# Recognizing the Edge and Face of a Cold Shock Protein

A methionine sits at the end of a β-strand in the CspA-family cold shock protein of the Rhizobium/Agrobacterium group, between an open strand edge and a sheet face lined with phenylalanines. This site was the target for a 93-residue minibinder and its mutants. All structures and effects on binding described here came from computation rather than experiment.

Target sequence: MPSGRIIKWMTDRGFGFIQEDGERGNAGDFVHISAMPDTDAPRIGQRFDFDRVTGMDGRTKAVNVREVTTWGEAAYL

Starting binder sequence: SFNDAGGEVLEDFTVIVFLLVNGVQYKLKVRGVIRLEPDNTLKLQYTATDEKGRVFRGTVTLEAKHNPPSESDIEDIFFEAFNDLHEKLEAAQ

Predicted starting complex, target first:
Amino acid sequence: MPSGRIIKWMTDRGFGFIQEDGERGNAGDFVHISAMPDTDAPRIGQRFDFDRVTGMDGRTKAVNVREVTTWGEAAYL
Amino acid sequence: SFNDAGGEVLEDFTVIVFLLVNGVQYKLKVRGVIRLEPDNTLKLQYTATDEKGRVFRGTVTLEAKHNPPSESDIEDIFFEAFNDLHEKLEAAQ
Repeated sequence: MPSGRIIKWMTDRGFGFIQEDGERGNAGDFVHISAMPDTDAPRIGQRFDFDRVTGMDGRTKAVNVREVTTWGEAAYL
Repeated sequence: SFNDAGGEVLEDFTVIVFLLVNGVQYKLKVRGVIRLEPDNTLKLQYTATDEKGRVFRGTVTLEAKHNPPSESDIEDIFFEAFNDLHEKLEAAQ
């Protein structure tokens, strides 16, 4: 399962780019805000887990973006 | 159209963009236009201003995969534009 950080975000359009851990430079996958776990724009550098799909045009996208859980029993203590 | 050689304005835009470049966070106001050139090529021209008032300009082109260009083609040329801006910011560090 890919994990990565938001490296670019266009607030007024509701999309950006998430870079998988270990990738460098400008590498990134397109992500739309509708795939994000909430309605607020992510912060730049924020980490998420996500799935990668390839569209019919061959472009990769991040989907089903989820907050990275470091728990996970912390919420029940 | 500002370009009689077939460059029809598809959209003009003003957006706020956040970029992370070598661990440095930037917030930029980016203005620009996207034109459809002959041969189904997209051309994006932008002017970006950071919070310190520095100005960065660029132009990128992309042959659209769909004819007429689809929303995914528009997203792709934004990707190219932000990669171009990233490189300019990195060079200015």

In the starting model, the binder's first strand paired with the backbone of target I7, W9 and T11. Its helix lay across the methionine, M10, and target F15, F17 and F30. Each mutant was compared with the parent sequence, meaning the best design up to that point.

## The aromatic face and the strand edge

The edit F79A shortened a binder helix residue that rested against target F17. Binding was modelled for this mutant, and the edit helped. Alanine still reached F17, which suggested that the helix ran close enough to the sheet for a methyl group to fit more comfortably than a ring. F79A was carried forward.

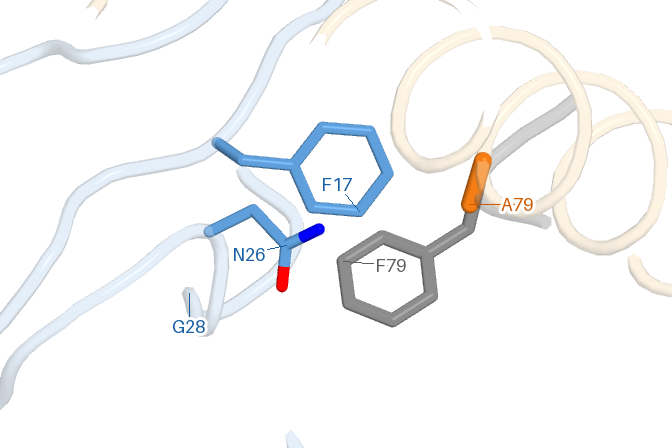
F79A beside target F17, N26 and G28, with the old side chain in gray, the new one in orange and target residues in blue. Dashes in these pictures mark polar contacts in a single prediction; a bond that most other predictions lack is treated as absent in the text.

In the binder's first strand, F18V replaced a residue that paired with the backbone of target W9 and leaned on target I44. The variant was predicted to bind far less strongly. Valine kept both interactions, so the contacts alone did not explain the loss, though the smaller side chain may have buried I44 less completely.

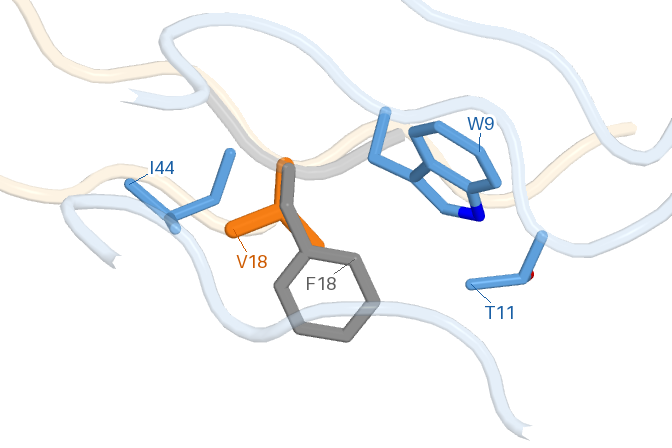
F18V with target W9, T11 and I44.

## The rim of the site

K65N removed the charge from a binder loop residue that only grazed target D57. For predicted binding to the target, the edit was about neutral. Asparagine made no lasting contact, and the lysine's glancing approach had apparently been worth little. The parent sequence kept K65.

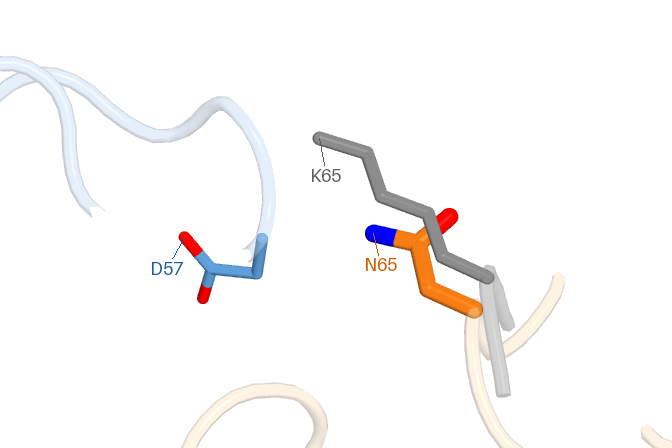
K65N near target D57.

Q25M altered the binder's second strand where glutamine lay against target I44. Carrying it, the binder was expected to be weaker than the parent sequence. Methionine also touched I44, and the contacts offered no reason why this more hydrophobic pairing fared worse.

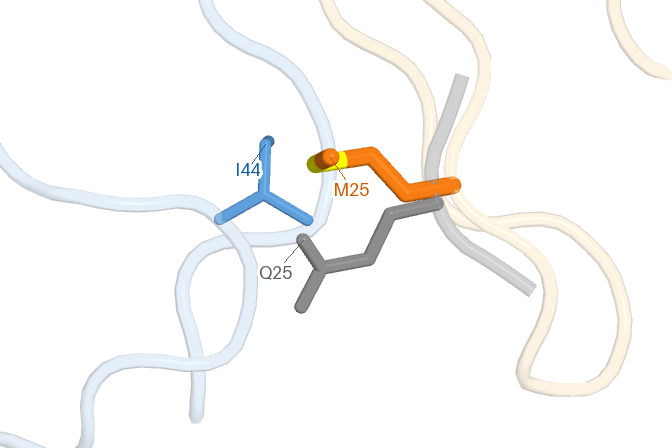
Q25M beside target I44.

## The paired strand and the target's helical turn

Binder V15 nestled among target M10, D12 and R13, where the target's strand runs into a short helix, and V15F enlarged it. Computed binding after the edit was far worse than that of the parent sequence. The ring met the same residues, but neighboring binder I16 lost its backbone hydrogen bond to target D12. The added bulk probably levered this end of the strand out of position.

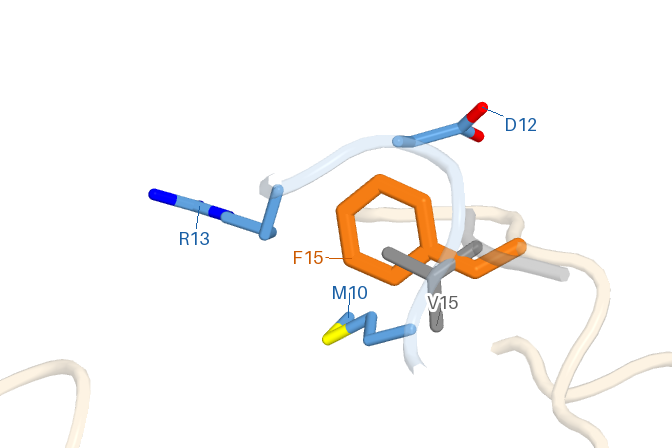
V15F among target M10, D12 and R13.

Another mutant combined L19I, at a strand position touching target K8, with H86L, at a helix position touching target N26. When binding was modelled, the pair hurt it badly, and the binder could not be placed reliably on the target. A branch nearer the backbone at 19 or the loss of a polar partner for N26 could have been responsible, but the effects could not be separated.

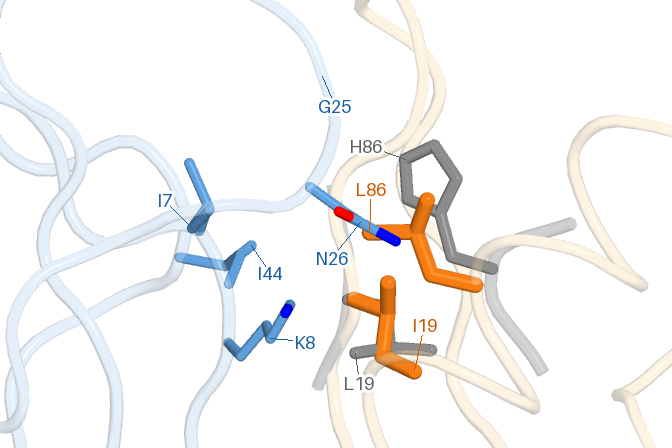
L19I and H86L with target I7, K8, G25, N26 and I44.

V17Y put a large aromatic group where the binder's valine had just brushed target W9 and M10. This variant was predicted to bind much less strongly, and no convincing complex emerged. The valine's light contact evidently did not imply spare room, and tyrosine may have obstructed the pairing of the strands.

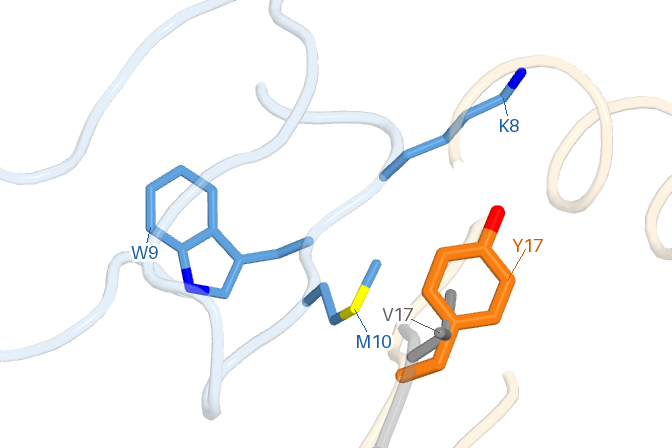
V17Y near target K8, W9 and M10.

Earlier in the same strand, binder E11 formed a salt bridge with target R13, and E11W exchanged its carboxylate for an indole. For predicted binding, the edit was strongly detrimental, leaving the binder's placement uncertain. Tryptophan can stack against arginine, but here that seemed a poor substitute for an opposite charge.

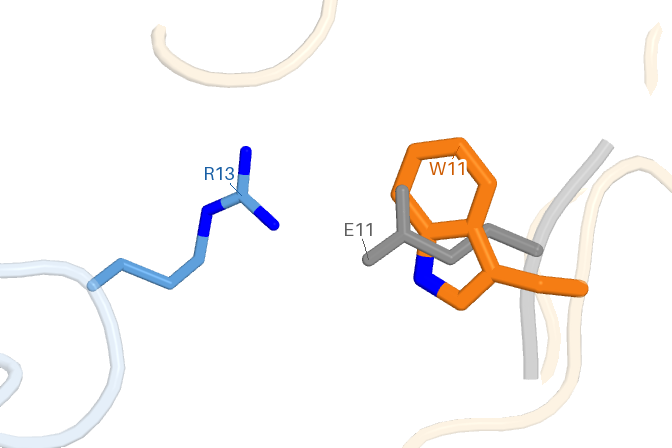
E11W beside target R13.

E11K and E87R together reversed the charges of that salt-bridging glutamate and of a binder helix residue that skimmed target N26. With both edits, the binder was expected to be far weaker than the parent sequence. K11 placed a positive charge close to target R13, R87 still only skimmed N26, and binder F82 gained contact with target F17. Repulsion from R13 was the likeliest cause, although E11K was not tested alone.

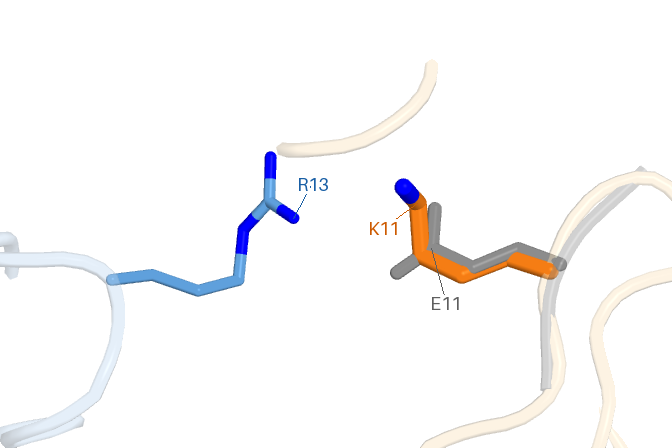
E11K beside target R13.

## The helix across the sheet

F82D placed an acid at a binder helix position that had covered target M10. Modelled binding afterward fell far below that of the parent sequence, with no dependable bound arrangement. A carboxylate is costly to strip of water, and the methionine's nonpolar side chain presumably offered little in return.

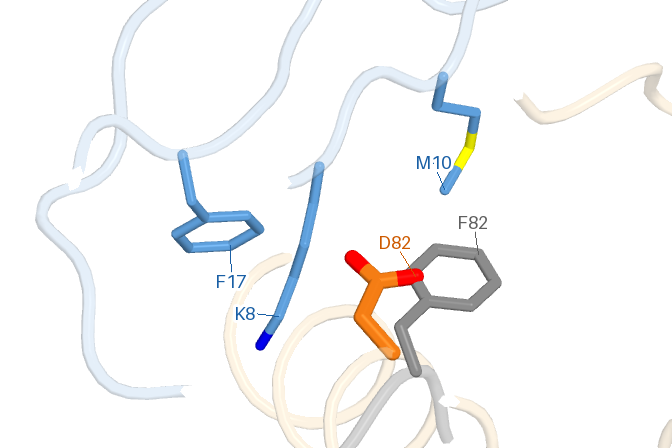
F82D, laid onto the pose of the parent sequence, with target K8, M10 and F17.

E75W and A79Y added aromatic rings along the binder's helix. E75 had lain on target F15 and F30 while forming a salt bridge with target R59, and A79 had touched target F17. Binding was computed for the combination, which hurt it. W75 contacted F15, F30 and R59 without the salt bridge, Y79 stayed on F17, and binder K65 gained a hydrogen bond to the backbone of target D57. Crowding at 79 would agree with the earlier preference for alanine over phenylalanine, but neither edit was isolated.

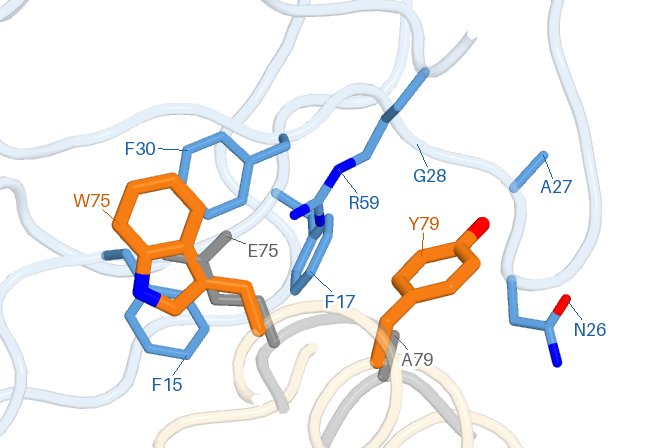
E75W and A79Y with target residues including F15, F17, F30 and R59.

## Around the target's arginines

T14P changed a residue in the binder's first strand that made only marginal contact with target D12, next to R13. The variant was predicted to bind less strongly. Proline's contact with D12 was just as marginal, so the cause may have lain within the binder, since proline lacks an amide hydrogen and often distorts strands.

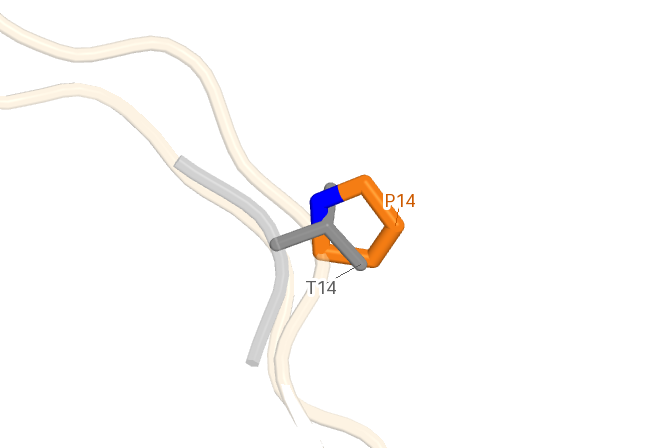
T14P, with no target residue close enough to be drawn.

E75G removed the binder side chain that spanned target F15 and F30 and paired with target R59. For computed binding, this was highly detrimental, and the binder no longer took up a well-defined position. Glycine left nothing to cover the target's rings and may also have loosened the helix.

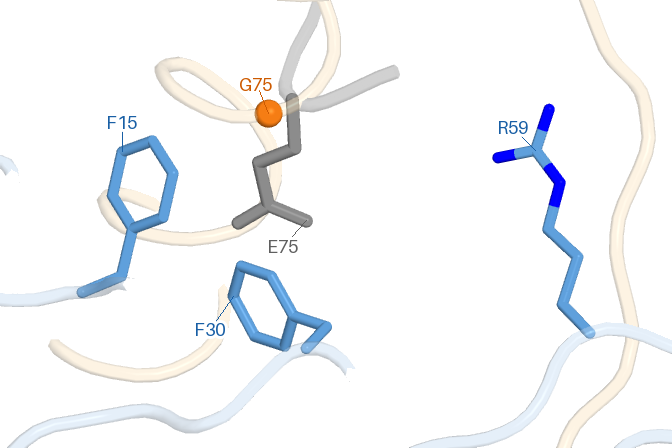
E75G with target F15, F30 and R59.

A helical turn away, E71Y replaced a binder glutamate that formed its own salt bridge with target R13 in the parent sequence. Carrying this edit, the binder was predicted to be weaker. Tyrosine scarcely reached R13, so the loss of charge pairing was a plausible explanation.

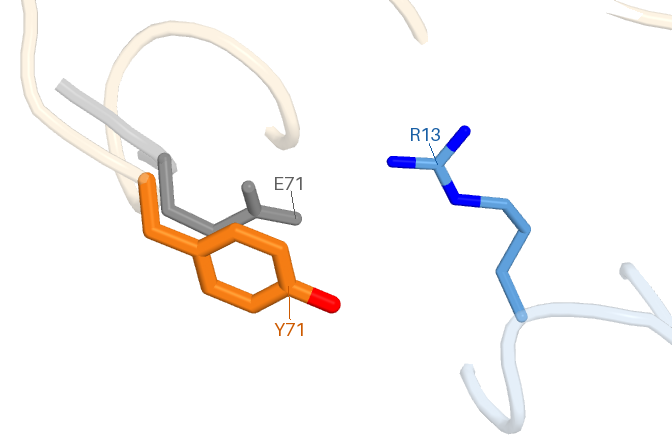
E71Y near target R13.

E11Y made the same substitution at R13's salt-bridge partner on the binder's strand. Predicted binding after the edit was much worse than that of the parent sequence, and the model gave no trustworthy complex. Every mutant lacking E11 had fared very poorly, which pointed to a need for negative charge there.

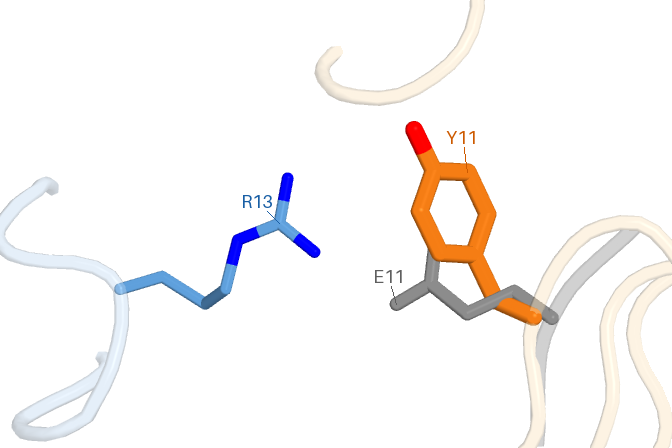
E11Y beside target R13.

## The methionine and the neighboring rings

Binder F78 reached from the helix to target M10, R13 and F15, and F78S reduced it to a small polar group. Binding was modelled for the edit, which hurt it severely. No reliable placement was found, probably because serine could not fill the space between the methionine, the arginine's stem and the aromatic ring.

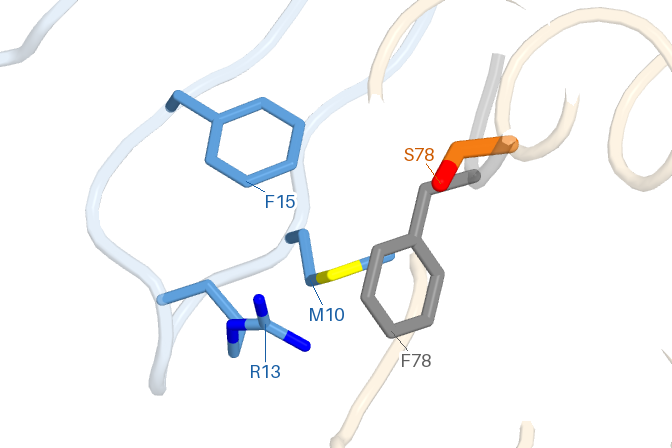
F78S with target M10, R13 and F15.

V15Y and L19K were combined on the binder's paired strand, where valine had touched target M10, D12 and R13 and leucine had lain along target K8. The variant was expected to bind far less strongly, and its position on the target was unresolved. Tyrosine may have crowded the turn, as suspected for V15F, and lysine may have repelled K8, but the share of each was unknown.

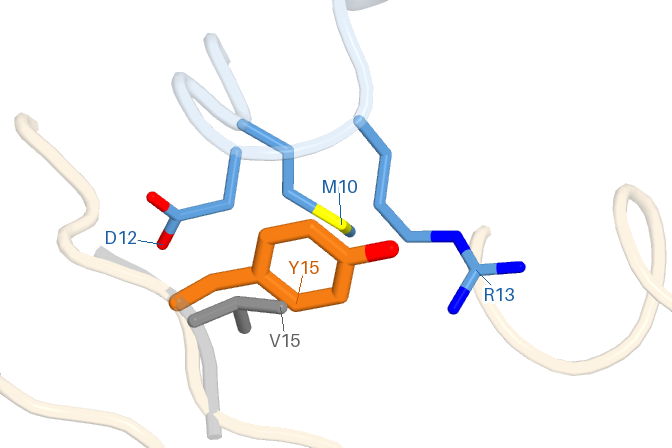
V15Y, laid onto the pose of the parent sequence, with target M10, D12 and R13.

I16T and F82L altered the binder's strand and helix together. I16 had hydrogen-bonded through its backbone to target T11 and D12, while F82 had rested on target M10. For predicted binding, the pair was strongly beneficial. T16 preserved the backbone bonds, and L82 touched target K8 as well as M10. Leucine may have fitted more easily while keeping the nonpolar character that aspartate lacked, and threonine offered a more polar residue still suited to a strand. Neither could be credited alone, and both joined F79A in the parent sequence.

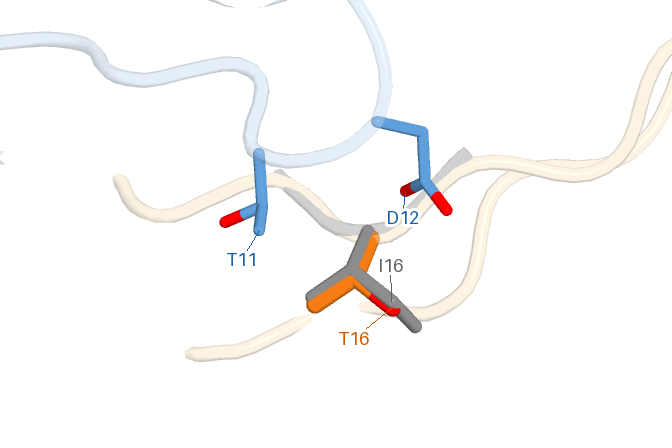
I16T with target T11 and D12.

In this parent sequence, binder E75 touched target F15, F30 and R59 and held its salt bridge to the arginine. E75I made the position nonpolar. Carrying the edit, the binder was predicted to be stronger than the parent sequence. Isoleucine stayed on F15 and F30 and gave up R59, which gained a hydrogen bond with binder S72, while binder N83 stopped resting against target N26. Taken with the glycine mutant, this suggested that covering the rings mattered more than this salt bridge. E75I was retained.

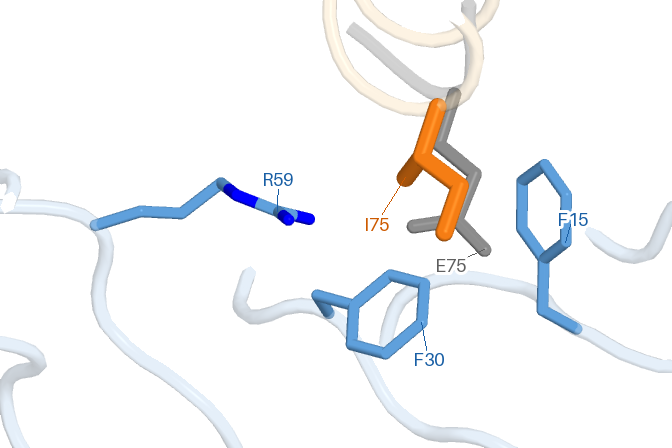
E75I with target F15, F30 and R59.

## The whole interface

The best design carried I16T, E75I, F79A and F82L. Its interface was modelled with confidence, and its predicted binding was far better than that of the starting binder.

Final binder sequence: SFNDAGGEVLEDFTVTVFLLVNGVQYKLKVRGVIRLEPDNTLKLQYTATDEKGRVFRGTVTLEAKHNPPSESDIIDIFAEALNDLHEKLEAAQ

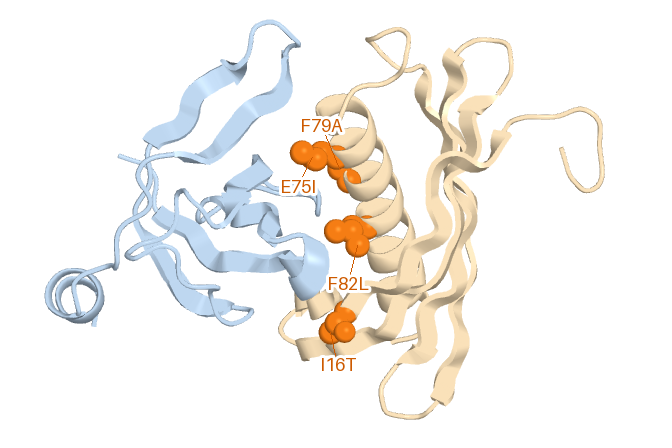
The final complex, with the target in pale blue, the binder in pale orange and the side chains that differ from the start as orange spheres.

Along the target's edge, the predictions favored a binder strand whose backbone at positions 16, 18 and 20 paired with target T11, W9 and I7. They preferred compact valines at binder positions 15 and 17, and phenylalanine at 18 and glutamine at 25 against target I44. Leucine at 19 remained beside target K8, though it was only varied alongside other edits. Target R13 was best met by acids, above all binder E11 and secondarily E71.

Across the sheet, the predictions favored nonpolar helix residues sized to their places: isoleucine at 75 over target F15 and F30, phenylalanine at 78 among target M10, R13 and F15, and alanine at 79 over target F17. Leucine at 82, favored jointly with threonine at 16, covered target K8, M10 and F17 in the final model. Polar contacts bordered this patch, with binder S72 and D76 engaging target R59, binder N83 meeting target K8, and binder K65 reaching target D57, although that lysine had mattered little when tested.

The predictions argued against aromatic bulk at binder positions 15, 17 and 79, smaller side chains at 18 and 78, proline at 14, glycine at 75, an acid against target M10, and giving up the negative charges beside target R13.